Target, a zinc ribbon domain-containing protein: MAERGRSYRYVGPIELKAAVRPGDGGRRIGSAADFDGWITEQSAAELAEPFTFVVGMGGVLRLAPRRSEHVACAGGDMVRSAGEISFMREADRWTVSEVSNQSTGYCPDVTSRAEVARALDAAELQRPSGFTHEVVFRRCPDCQERNIVREDDFVCVFCGSDLPAAWNVDPTT

Starting nanobody (VHH), numbered sequentially along the chain: QLQLVESGGGLVQAGGSMRLSCAASRNIIGYMMGWHRQAPGKQRELVAKIDGGDTDYADSVKGRFTISRDNTKNTVYLQMNSLKVEDTAVYYCAAANPRYLEAYWGQGTQVTVSS

Modelled complex:
């Protein structure tokens, strides 16, 4: 089940999804050639900051400028993962220096790292073995508020109820 | 980015009173503010919360504890009256904004109630 890649639907503010327009999707990076073309378009200032990424339902990485909404980067669609990503030039090539699942709009589980790894490998990028920064998302079953779990404290910050041990953010999946 | 510093804890005899303060490093308007506590060997539990003008309390402290906030001082208070030995815990201040999944915690302050 987890190896087939869980799908994540948008669970953030509805107005942000409603604002997504045709053509808003992030830049598709399905190959080394796609990445080489994209990276030459980025300024030094842009490269000094993390980019917004999603992995689309087809397993392809999409990149957008920092502070872009993940839902806009995804073109309003479901995703296999979402987060932030940084690149570093080492000698004569680019590598992924940091990558996280930090997307409050999609709240992807840490297990989505496998989808990210596959998407980055398709672009022939050297990468960490998984997320360099992991975010644990849970929905409180009592008050329905989404939480980021800190330091293994599975307690809802809003109402104090226990948070589940397994990912449960979207109740329909 | 939001830093929370608790103060006011210490040793108090059962039946006594104590006031905890939580100073925030910037504006707390728009945040739900709360006090949680963790007794030895127990999970952290919500004690009191304040969201706008609405307050809510754990059953074990209703009528004894009062949460309040002063937005001009970026400070939240927990007034604790009629203290019991069972109130002994580390008390943590929390600030949360559910729209952006922001949550911040203080370092905690020890409250010890002696019989």

All structures and effects on binding reported here were computed, not measured.

## Design 1: A94P+P98R

A94P+P98R was a predicted improvement on the starting nanobody and became the reference. In CDR3, P94 packed against target V157, which alanine had only grazed. R98 kept the contact with target F158 and added a salt bridge to target E145. Both the fuller packing and the charge pairing may have helped, but their effects were not separated.

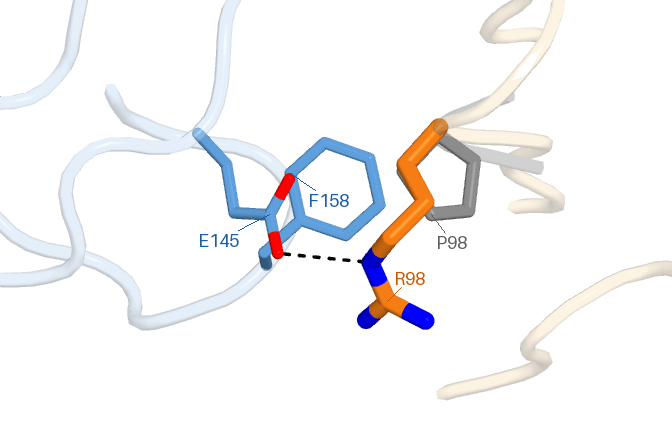
P98R beside target E145 and F158, with the old side chain gray, the new one orange and target residues blue. The close-ups each come from a single predicted structure, whose polar contacts are dashed; the description keeps to bonds found in a majority of the models.

## Design 2: R99E+L101N

With R99E+L101N, the reference remained by far the better predicted binder. In CDR3, R99 had formed a salt bridge with target E15, while L101 had rested against target T104, F137 and R146 to I148. The variant could not be placed reliably on the target, so repulsion from E15 and lost hydrophobic contact were only possible explanations.

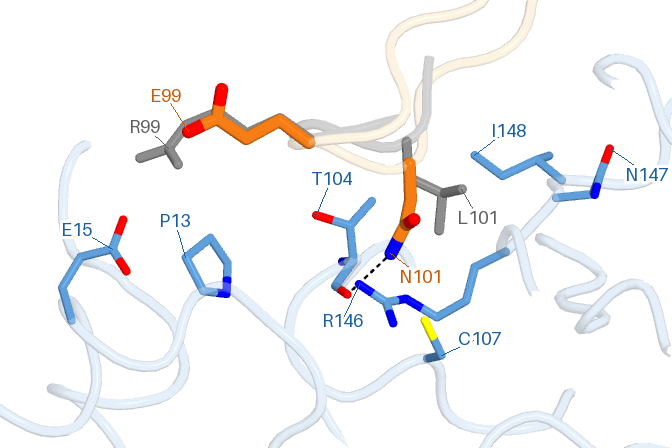
R99E+L101N with target P13, E15, T104 and R146 to I148.

## Design 3: N97Q+R98M+L101W

For N97Q+R98M+L101W, predicted affinity fell sharply. N97 had made little contact, but methionine at 98 removed the charge that paired with target E145, and tryptophan at 101 may have been too bulky for the surface around target T104 and I148. No dependable complex emerged to distinguish these possibilities.

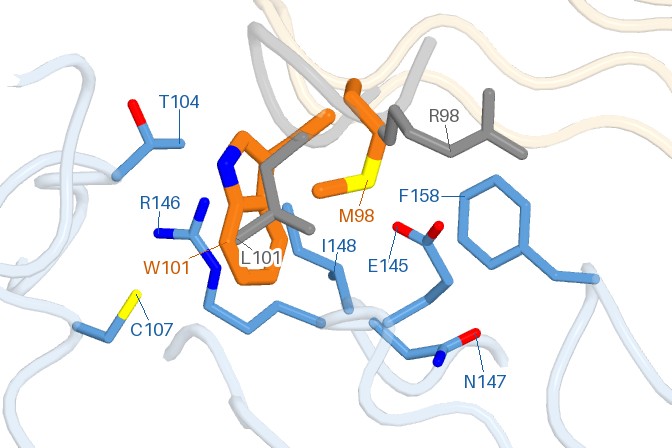
R98M+L101W with target T104, E145 to I148 and F158.

## Design 4: K49Y

K49Y weakened the modelled interaction. In CDR2, K49 had donated a hydrogen bond to the backbone of target F158, whereas tyrosine only brushed that residue. Binder L101 also lost contact with target N147. The flexible lysine probably reached a backbone carbonyl that the rigid ring could not.

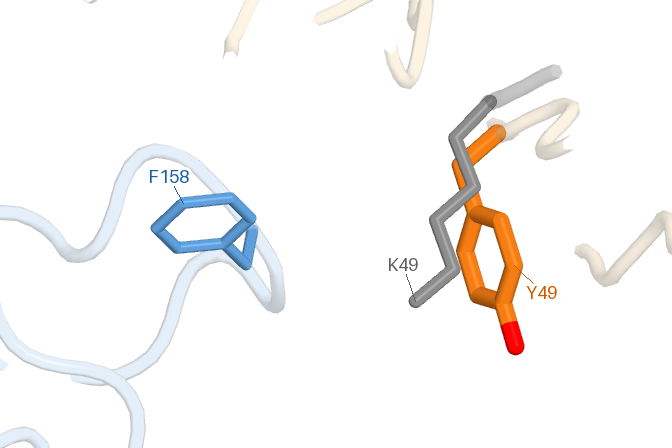
K49Y beside target F158.

## Design 5: D51E+L101G

D51E+L101G appeared to help predicted binding and gave the new reference. Neither acid at CDR2 position 51 made steady contact, and glycine gave up most of leucine's packing around target T104 and I148. Elsewhere, binder M32 gained contact with target V157, binder Y92 met target R150, and binder R98 formed a backbone hydrogen bond to target R146. Glycine may have let CDR3 settle differently, although a contribution from D51E could not be excluded.

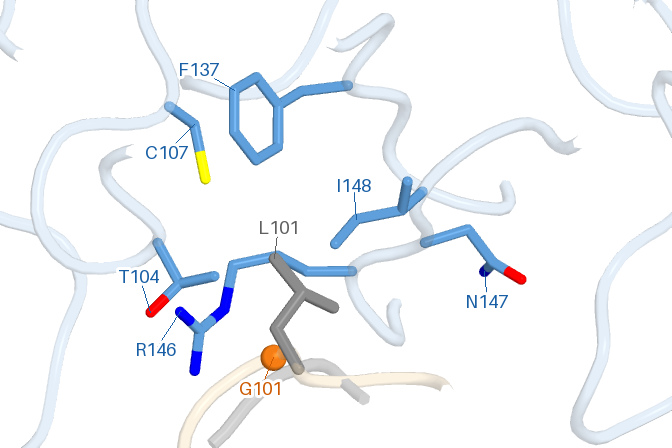
L101G with target T104, F137 and R146 to I148.

## Design 6: A96F+G101I

A96F+G101I was a large predicted setback. In CDR3, F96 touched the same target residues as alanine, V157 and F158, and I101 restored leucine-like packing. However, framework H36 lost its hydrogen bond to the backbone of target V157, and binder M32 lost contact with the same residue. The added bulk may have prevented the nanobody from seating closely.

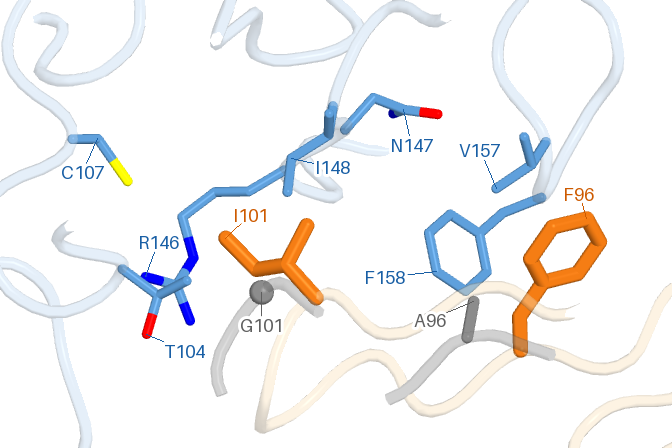
A96F+G101I with target T104, I148, V157 and F158.

## Design 7: M32L

After M32L, the reference was still expected to bind far better. The CDR1 methionine had spanned target V157 and F158, but leucine reached only F158. Framework Y92 and G106 also lost their contacts with target R150. The branched side chain perhaps fitted less well than flexible methionine and shifted the wider interface.

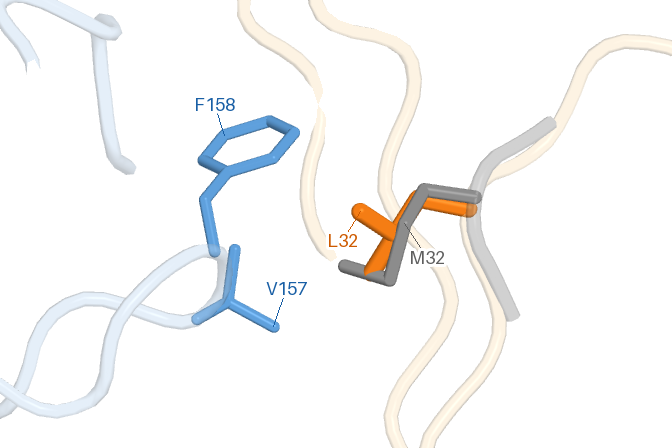
M32L beside target V157 and F158.

## Design 8: R99E+G101L

For R99E+G101L, computed affinity worsened. R99 had provided packing against target P13, a salt bridge to target E15 and a backbone hydrogen bond to target R146. Glutamate lost these and placed a like charge near E15, a plausible penalty. L101 regained its earlier packing, but binder M32 and Y92 lost contact with target V157 and R150, respectively.

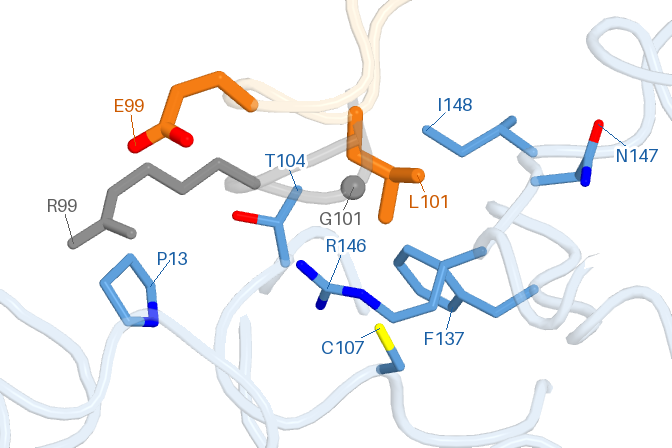
R99E+G101L with target P13, T104, F137 and R146 to I148.

## Design 9: P94A+N97D+G101L

P94A+N97D+G101L severely undermined the predicted interaction. Alanine at 94 scarcely reached target V157, and D97, like asparagine, only skimmed target F158. L101 again lay against the surface around target I148, while binder M32 and Q43 lost contact with target V157 and V155, respectively. Looser packing on that target loop was a possible cause, though no change was isolated.

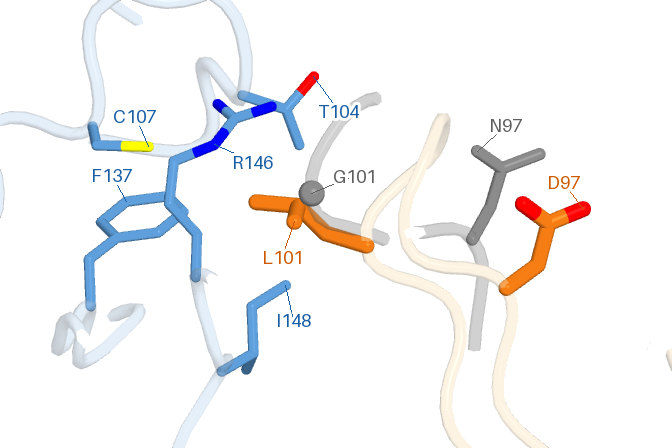
N97D+G101L with target T104, F137, R146 and I148.

## Design 10: R99H+Y100R+A103Q

R99H+Y100R+A103Q seemed to aid modelled binding, and all three CDR3 changes entered the reference. H99 replaced the salt bridge to target E15 with a hydrogen bond and kept the contacts with target P13 and R146. R100 traded packing on target P13 for a salt bridge to target E69. Where alanine had made no steady contact, Q103 lay against target I148 and V157 and hydrogen-bonded to the I148 backbone. This added contact plausibly helped, but the gain belonged to the set.

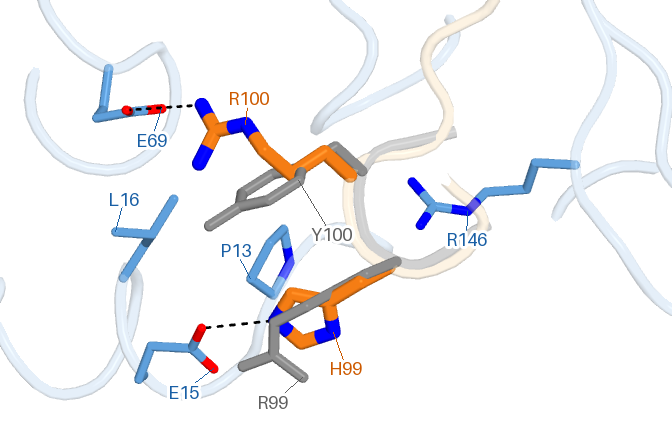
R99H+Y100R with target P13, E15, E69 and R146.

## Design 11: K49M+Q103I

K49M+Q103I was predicted to be a major setback. Binder K49 and Q103 had hydrogen-bonded to the target backbone at F158 and I148, respectively, and neither nonpolar replacement could do the same. That loss was a reasonable explanation, although no reliable binding arrangement was found.

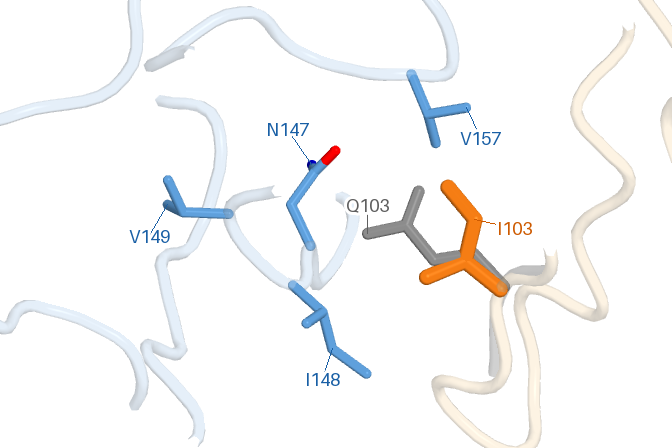
Q103I laid onto the earlier design's pose, with target N147, I148, V149 and V157.

## Design 12: A96F+Q103F

With A96F+Q103F, the nanobody fell far short of the reference in predicted binding. Both rings contacted target V157 and F158, and F103 also touched target N147 and I148, though without glutamine's hydrogen bond. Binder M32 and P94 lost their packing on V157, and binder H36 lost its hydrogen bond there. That bond disappeared in both designs containing A96F, suggesting that a ring at 96 crowded the site.

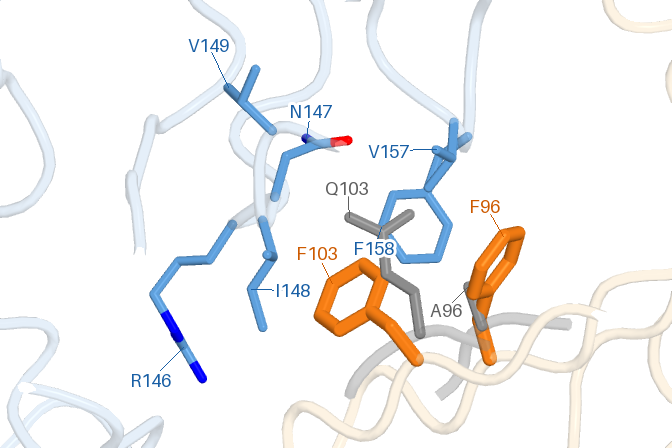
A96F+Q103F with target R146 to V149, V157 and F158.

## Design 13: R98Q+Q103L

For R98Q+Q103L, expected affinity dropped steeply. Glutamine at 98 lacked the charge to pair with target E145, and the leucine side chain at 103 could not hydrogen-bond to target I148. The complex was too uncertain to interpret, so these losses were inferred from the reference.

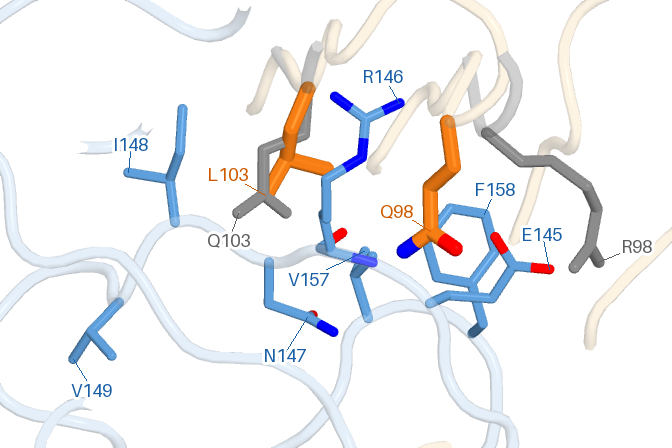
R98Q+Q103L laid onto the earlier design's pose, with target E145, I148, V157 and F158.

## Design 14: H99W+R100F

H99W+R100F greatly weakened the computed interaction. W99 kept the contacts with target P13 and R146 but lay against target E15 without a hydrogen bond. F100 exchanged the salt bridge to target E69 for packing on P13. Binder Q43 regained a hydrogen bond to target D162, while binder Y92 lost contact with target R150. Covering acidic E15 without a polar partner may have been costly, though F100 could also have contributed.

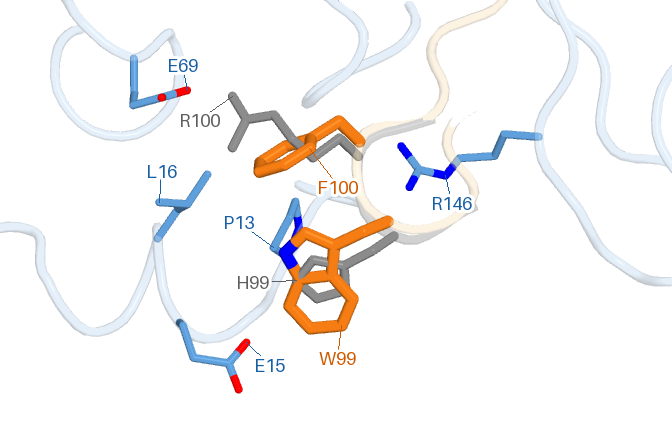
H99W+R100F with target P13, E15, E69 and R146.

## Design 15: N97L+G101K

N97L+G101K appeared to hurt predicted binding badly. Neither original residue had made much contact, and the variant yielded no trustworthy complex, so the contacts did not explain the result. Lysine may have brought unwelcome bulk and charge near target R146, or either change may have altered the shape of CDR3.

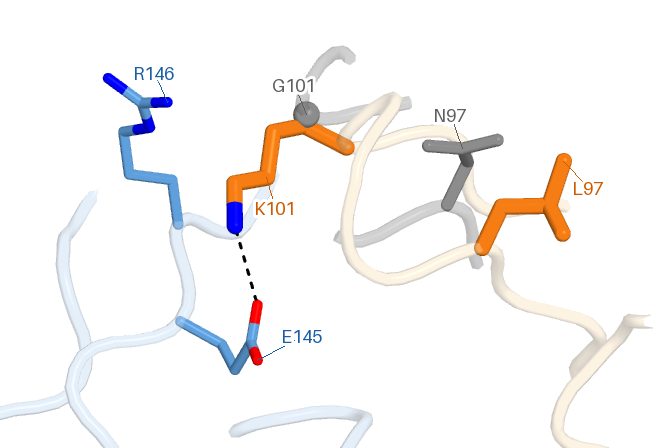
N97L+G101K with target E145 and R146.

## Design 16: R100Y

R100Y was a predicted improvement and was retained. The restored tyrosine gave up the salt bridge to target E69, packed against target P13 and kept the backbone hydrogen bond to target T104. Aromatic rings often sit well on proline, which may have outweighed the loss of both the salt bridge and binder M32's contact with target V157. The reversal also suggested that the gain in design 10 had come from R99H, A103Q or both.

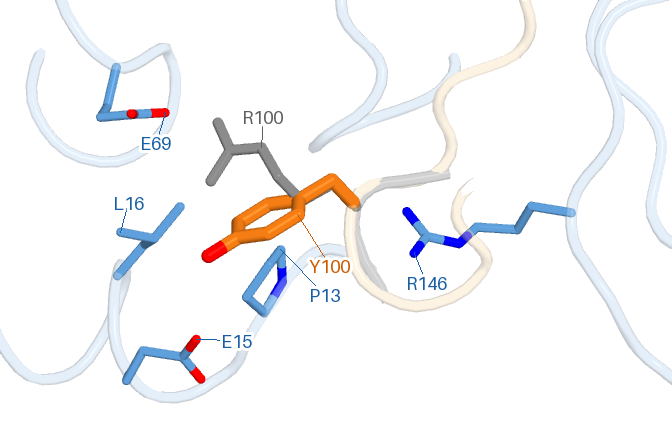
R100Y with target P13, E15, L16, E69 and R146.

## Final design and target preferences

Design 16 was the best overall, with a confidently modelled interface and far better predicted binding than the starting nanobody. It carried D51E+A94P+P98R+R99H+L101G+A103Q.

Final sequence: QLQLVESGGGLVQAGGSMRLSCAASRNIIGYMMGWHRQAPGKQRELVAKIEGGDTDYADSVKGRFTISRDNTKNTVYLQMNSLKVEDTAVYYCPAANRHYGEQYWGQGTQVTVSS

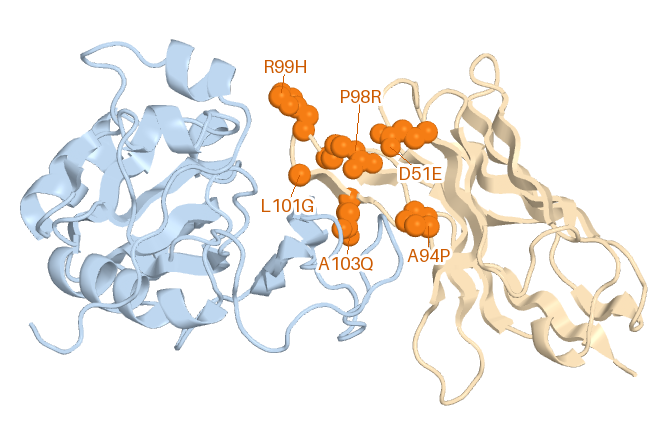
The final complex, with the target pale blue, the binder pale orange and side chains that differ from the start as orange spheres.

The predictions favored a binder that enclosed target V157 and F158 without crowding them, using flexible M32, compact P94 and A96, and the side chains of Q103 and W105. Binder H36 and K49 secured this hydrophobic patch through hydrogen bonds to the target backbone. Around it, the preferred designs met target acids with basic or polar residues: R44 at target D153, R98 at target E145 and H99 at target E15. Tyrosine was favored over arginine at 100, against target P13, and the best designs had glycine at 101.

The predictions disfavored leucine at 32 and tyrosine at 49, each tested alone. On evidence from combined changes only, they also disfavored a ring at 96, loss of the positive charge at 98, an acid or tryptophan at 99, renewed bulk at 101 and hydrophobic replacements for Q103.